The target was the flagellar protein FliT from Allobacillus. Its site was a long, mostly helical surface, with aliphatic side chains toward one end, acidic and polar ones in the middle, and an aromatic cluster bordered by lysines toward the other.

Target sequence: MDNQLTQLKNLLERTIEKVESLADKHDHETFIEVVEQTADERDELLKELNLTDSERKANQEEIDEVIRLDQQLNHMVNQYFDSFKREIILLKKKKDTNLKYTNPYSKMKSPDGAFLDKRK

Starting minibinder, 73 residues: MKKYFFIKFIEKYKKLLKKKIKVFRKALKLLKEAKETGDDALLDVLEELLDELEELNESWNDSIIEVFEAFVD

Backbone model:
């Protein structure tokens, strides 16, 4: 019978594999659903986890692995957010580049350029 | 003290992750709206949300490095 610690390890391993499969697809909705469901399942397992000091010592190797996997997942999530941030920066950069190359006068009074620049 | 590190580590990461999920969902909603409406001002709001995510990441990384340095060896 898998205990909660082993179930937690298996959950994290499956999540890492799934997140790796999503890294190149930019499917943001699926990514966040996977991460959110993992967070919820982890919360359920942690609520049931009851380790005495002797049980913790007896399972230290698996506990260390769970910590490592959790750190790995955190790193992968942060990398995904960094990639998403770069996507947004590129979208803003393309907008600014198009404005600069289309017409020098668009910054002053063109219907679109003036209001885009005045976003305040 | 050290025997509770595992539980405290997992609980702190859980709270951080849920906070990041909340902010990211709001960012995705704004991105979708920006694409549908063409409203470039929403990209500025979105960038502010991404700064919040970055602040959460930096705070977590600093805290973990300090904790690991205290307990490694």
């Amino acid at each position: 019978m898998d205990n909660q610690l082993t179930q937690l390890k298996n959950l994290l391993e499956r999540t890492i594999e799934k997140v790796e499969s999503l890294a190149d697809k930019h499917d943001h909705e699926t990514f966040i659903e996977v991460v959110e469901q993992t967070a919820d399942e982890r919360d359920e397992l942690l609520k049931e986890l009851n380790l005495t000091d002797s049980e913790r010592k007896a399972n230290q190797e698996e506990i260390d692995e769970v910590i490592r996997l959790d750190q790995q997942l955190n790193h992968m999530v942060n990398q995904y957010f960094d990639s998403f941030k770069r996507e947004i920066i590129l979208l803003k950069k393309k907008k600014d580049t198009n404005l600069k190359y289309t017409n020098p006068y668009s910054k002053m009074k063109s219907p679109d350029g003036a209001f885009l620049d005045k976003r305040k | 003290m050290k025997k509770y590190f595992f539980i405290k580590f997992i609980e702190k990461y859980k709270k951080l992750l849920k906070k990041k999920i909340k902010v990211f969902r709001k960012a995705l909603k704004l991105l979708k709206e920006a694409k549908e409406t063409g409203d470039d001002a929403l990209l500025d709001v979105l960038e502010e949300l991404l700064d919040e995510l970055e602040e959460l990441n930096e705070s977590w990384n600093d805290s973990i490095i300090e904790v690991f340095e205290a307990f490694v060896d």

Nothing was measured in a lab: every structure and outcome was a computed prediction. Changes below name binder residues, and the partners they touched are FliT's.

The first mutant combined Lys14Arg and Phe24Leu. Lys14 had formed a salt bridge with FliT's Asp43, while Phe24 sat among His28, Ile32, Tyr80, Phe81 and Phe84. The pair was predicted to be damaging, so the start remained the running best. Arginine kept the bridge but lay near the target's like-charged Lys47, and leucine reached only Ile32 and Phe84. Either repulsion or lost packing could have been responsible.

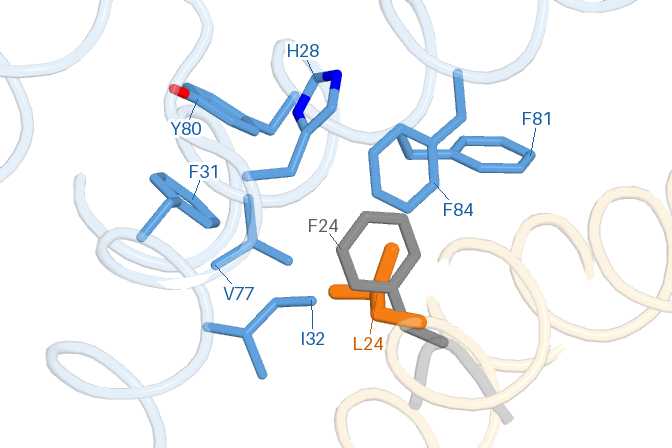
Phe24Leu, with the old side chain gray, the new one orange, and target residues including Ile32, Phe81 and Phe84 blue. Each close-up shows one of several predicted models, with close polar atoms joined by dashes; the text counts only contacts that most of the models share.

Leu50Thr and Val72Gln came next. Leu50, on the second helix, had touched FliT's Phe84, Lys85 and Ile88; Val72, in the tail, had no lasting partner. Predicted to be advantageous, this mutant became the running best. The binder shifted, threonine let go of Ile88, and Gln72 lay against Arg56, hydrogen-bonding to it through the backbone. That tail contact may have helped, though neither change was tested alone.

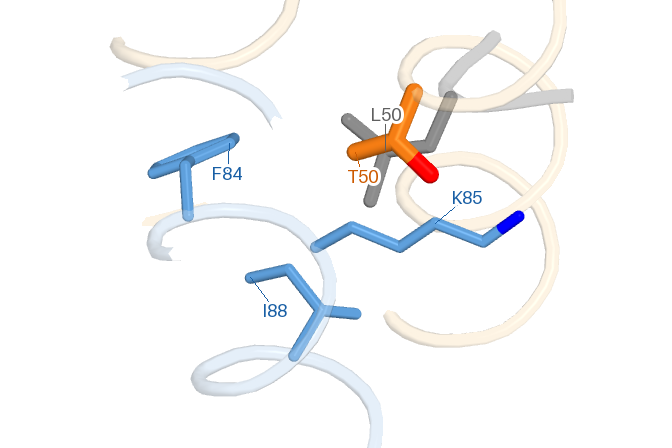
Leu50Thr beside the target's Phe84, Lys85 and Ile88.

Lys3Leu replaced a lysine early in the first helix that only grazed FliT's Asn50. The change was predicted to be advantageous and was carried forward. Leucine settled against Leu51 and Arg56, and the repositioned binder brought its Phe6 and Phe9 onto the target's Ile67. A nonpolar side chain probably seated this end of the helix better.

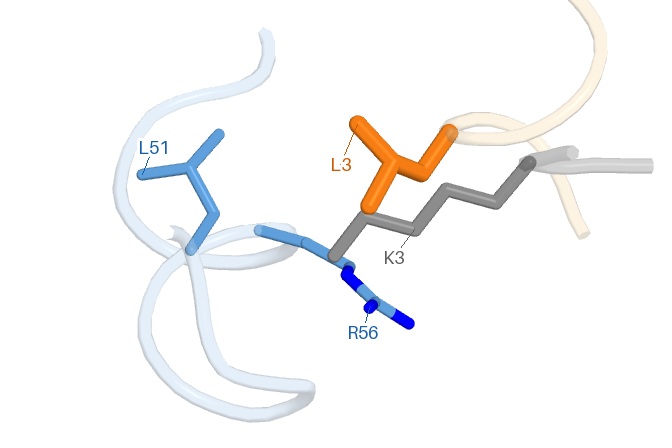
Lys3Leu near the target's Leu51 and Arg56, with the old binder laid onto the new pose.

Phe24Ile exchanged the ring enclosed by FliT's His28, Phe31, Ile32, Tyr80, Phe81 and Phe84. On its own, it was predicted to be severely damaging. Isoleucine lost His28, Phe31 and Tyr80, and the binder moved, suggesting that a short, branched side chain could not fill this aromatic pocket.

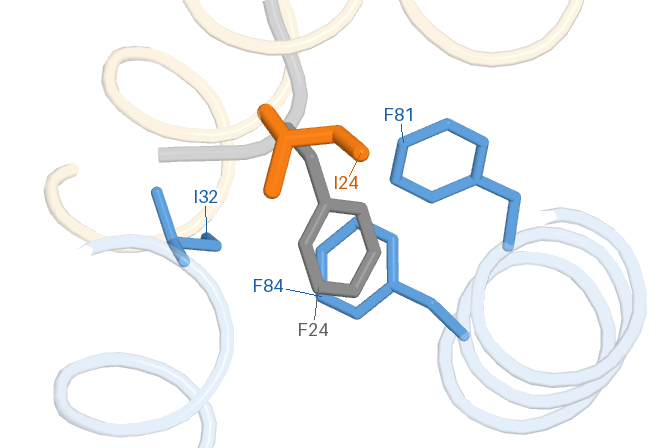
Phe24Ile with the target's Ile32, Phe81 and Phe84, the old binder overlaid on the new pose.

Phe24Tyr, in the same pocket, was paired with Thr50Ile, where threonine touched FliT's Phe84 and Lys85. The predicted effect was strongly damaging. Tyrosine kept most ring contacts and hydrogen-bonded to His28, while isoleucine reached Ile88. Burying a hydroxyl may have been costly, but the two effects could not be separated.

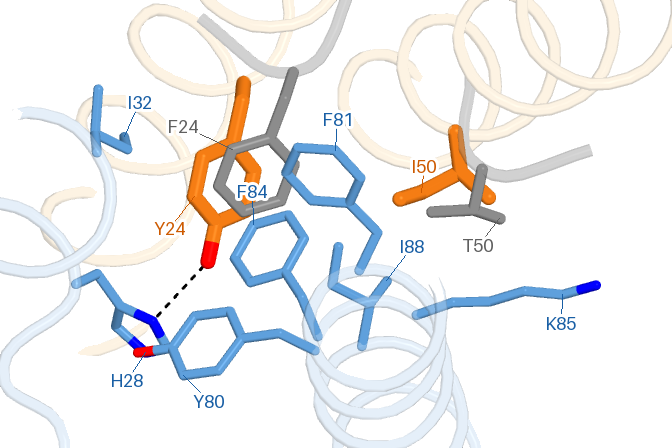
Phe24Tyr and Thr50Ile among the target's His28, Phe81, Phe84 and Ile88.

Another mutant carried Tyr13Arg and Glu47Asp. Tyr13 had rested on FliT's Arg42, Asp70 and Asn74, and Glu47 had paired with Lys92. Together they were predicted to be damaging. Aspartate kept its salt bridge, and arginine gained one with Asp70 but left Arg42. The new charge pair perhaps failed to repay the loss of the ring.

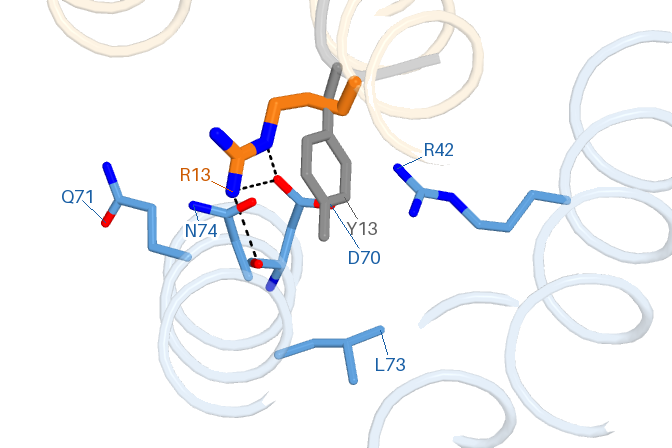
Tyr13Arg beside the target's Arg42, Asp70 and Asn74.

Lys20Leu altered a residue that hydrogen-bonded to FliT's Asn74 and Asn78 and lay along Phe81. The prediction was for a damaging effect. Leucine retained only Phe81 and the pose moved, so the lysine's amine probably helped hold the helix in register.

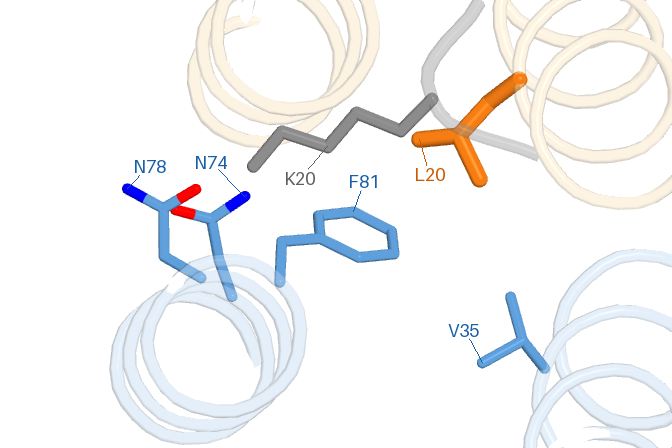
Lys20Leu near the target's Asn74, Asn78 and Phe81.

Leu43Lys and Phe71Gln both fell on the second helix, where Leu43 touched FliT's Leu91 and Lys92 and Phe71 had no consistent contact. This combination was predicted to be highly damaging. Lys43 kept the same neighbors and Gln71 stayed free, so the contacts explained little, although a positive charge beside Lys92 was a plausible cost.

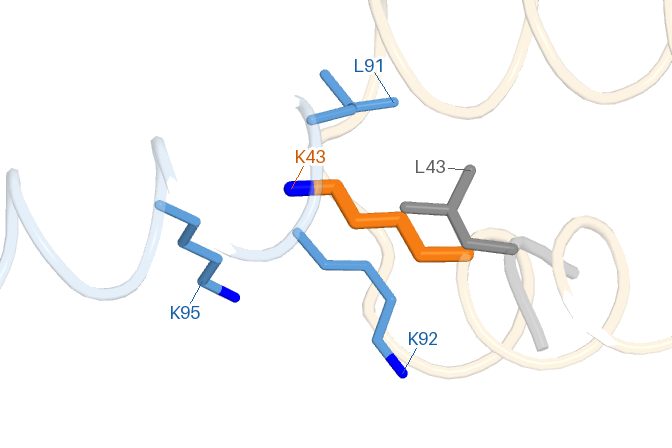
Leu43Lys with the target's Leu91, Lys92 and Lys95.

Leu3Glu and Phe24Leu changed the leucine on FliT's Leu51 and Arg56 and the ring in the aromatic pocket. The mutant was predicted to be damaging. Glutamate lost Leu51 and sat near the acidic Asp53, while Leu24 missed His28, Phe31 and Tyr80. Both changes may have contributed.

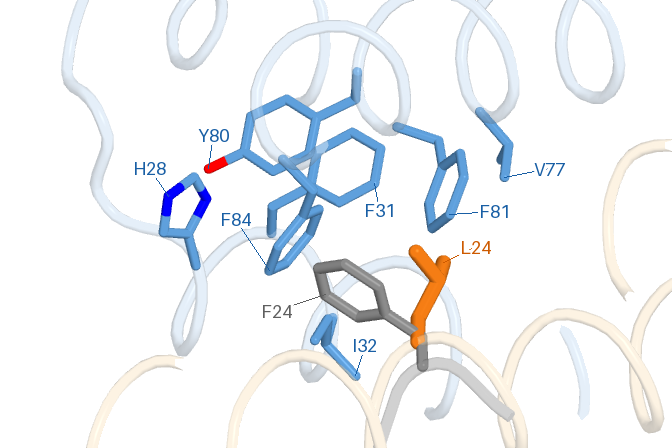
Phe24Leu amid the target's His28, Phe31, Tyr80 and Phe84.

Phe6Lys accompanied Ile21Phe. Phe6 had nestled among FliT's Leu5, Leu49, Ile63, Val66 and Ile67, and Ile21 against Ile32, Val35 and Glu36. These changes were predicted to be damaging. In a shifted pose, lysine turned to hydrogen-bond with the target's backbone at Leu46, Lys47 and Leu49, while Phe21 added Phe31 and Phe81. Vacating the aliphatic patch likely outweighed any added packing.

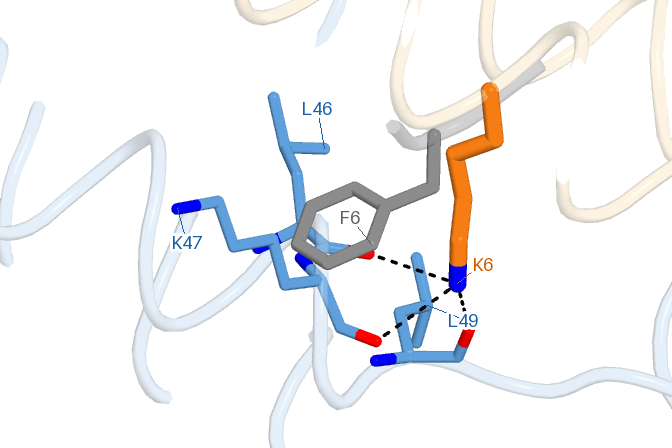
Phe6Lys by the target's Leu46, Lys47 and Leu49, the old binder superposed on the new pose.

Ala27Gln and Asp44Met replaced an alanine against FliT's Phe84 and an aspartate bridged to Lys92. The computed effect was damaging. Glutamine still met Phe84, but methionine found no stable partner and the binder shifted. The missing salt bridge was one possible cause.

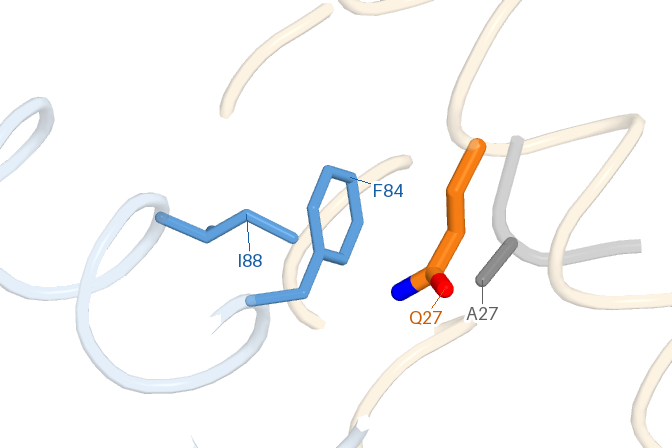
Ala27Gln beside the target's Phe84 and Ile88.

Phe24Asn and Glu47Asp revisited the pocket ring and an acid paired with FliT's Lys92. This mutant was predicted to be very damaging. Aspartate preserved the bridge, whereas asparagine lost His28, Phe31 and Tyr80. A small polar group in a hydrophobic pocket seemed the likelier cause.

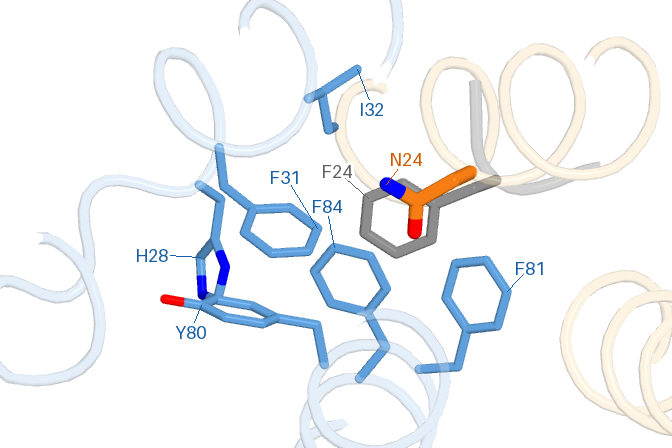
Phe24Asn among the target's His28, Phe31, Tyr80 and Phe81.

Leu28Tyr changed a residue at the pocket's rim, touching FliT's His28, Glu29 and Phe84. It was predicted to be damaging. Tyrosine traded Phe84 for Ile32, which suggested that leucine fitted the rim better than a bulky ring.

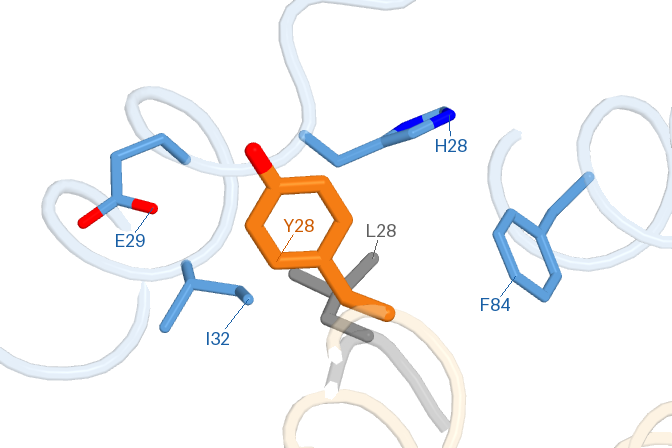
Leu28Tyr near the target's His28, Glu29, Ile32 and Phe84.

Phe24Tyr returned with Leu43Phe, altering the pocket ring and the leucine on FliT's Leu91 and Lys92. A severely damaging effect was predicted. Phe43 added Lys95, while tyrosine lost His28 and Tyr80. Both mutants containing Tyr24 fared badly, pointing to a poorly accommodated hydroxyl without isolating it.

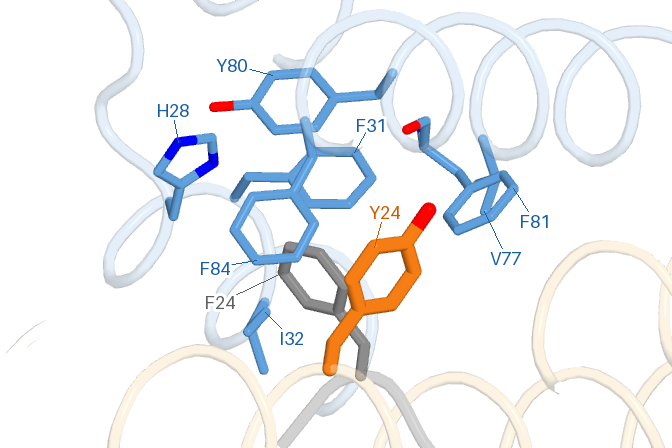
Phe24Tyr with the target's His28, Phe31, Tyr80 and Phe84.

Ile10Leu and Lys14Gln lay a helical turn apart, where Ile10 touched FliT's Arg42 and Leu46 and Lys14 touched Asp43. The pair was predicted to be advantageous and gave the new running best. Leu10 kept Leu46, reached Leu8 and hydrogen-bonded through its backbone to Arg42. Gln14 rested on Asp43 and Leu46 and hydrogen-bonded to Arg42 and the backbone of Ala39. Deeper packing, a neutral amide suited to mixed charges, or both may have helped.

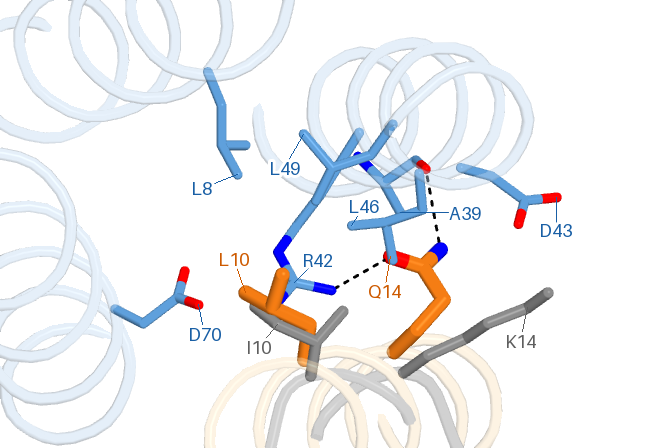
Ile10Leu and Lys14Gln facing the target's Leu8, Ala39, Arg42, Asp43 and Leu46.

Phe9His was tried with Leu31Asp. Phe9 had covered FliT's Ile67, Asp70 and Gln71, and Leu31 had leaned on Phe84. The changes were predicted to be damaging. Histidine hydrogen-bonded to Asp70 but lost Gln71, and aspartate put a charge against Phe84. Both spots may have preferred nonpolar cover.

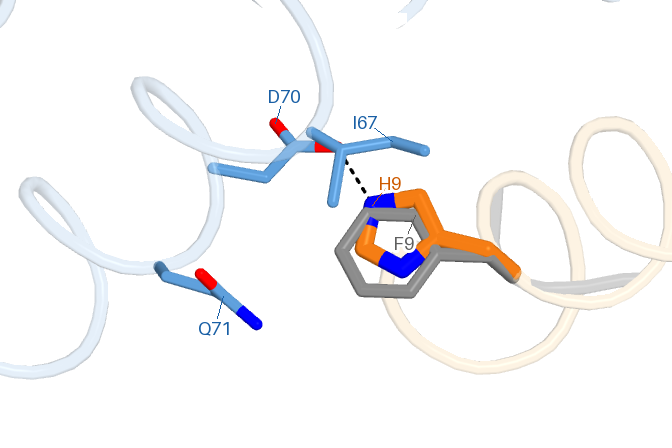
Phe9His beside the target's Ile67, Asp70 and Gln71.

Asp44Asn and Leu53Thr changed an acid bridged to FliT's Lys92 and a leucine on Phe81. Their predicted effect was damaging. Asparagine made a hydrogen bond in place of the salt bridge, and threonine still touched Phe81. Weaker charge attraction or thinner cover of that ring could have accounted for it.

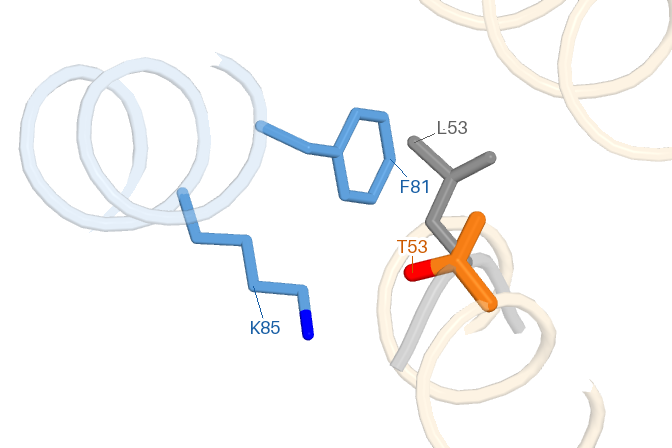
Leu53Thr near the target's Phe81 and Lys85.

The best design overall carried Lys3Leu, Ile10Leu, Lys14Gln, Leu50Thr and Val72Gln. It was predicted to be far better than the start, with a confidently modelled interface.

Final sequence: MKLYFFIKFLEKYQKLLKKKIKVFRKALKLLKEAKETGDDALLDVLEELTDELEELNESWNDSIIEVFEAFQD

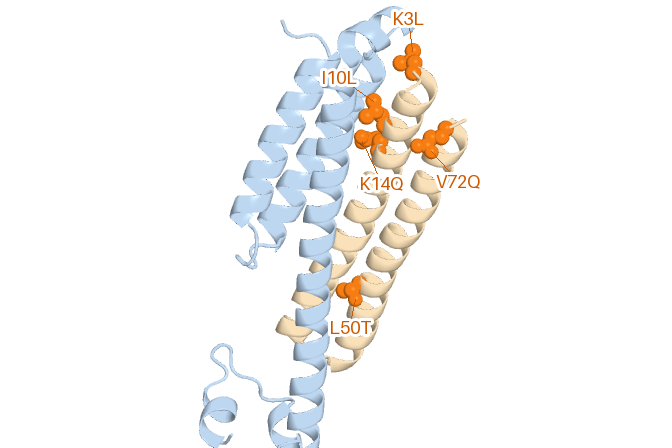
The final complex, with the target pale blue, the binder pale orange and side chains that differ from the start as orange spheres.

The predictions favored a first helix anchored by hydrophobic side chains at both ends. The clearest preference was for binder Phe24 in FliT's aromatic pocket, with Leu28 at the rim. Every mutant with leucine, isoleucine, asparagine or tyrosine at position 24 lost ground, though only isoleucine was tested alone. At the other end, they favored the binder's Leu3 and, on evidence from paired changes, its Phe6, Phe9 and Leu10.

Between these anchors, the favored binder offered hydrogen bonds from Tyr13, Gln14 and Lys20. Its second helix presented the acidic Asp44 and Glu47 to FliT's Lys92, with leucines at binder positions 43 and 53. The predictions argued against charges at binder positions 3, 6, 31 and 43, and against removing the amine of Lys20 or the charge of Asp44. An added hydrogen bond or salt bridge was no assurance of a predicted gain when it displaced a well-packed ring.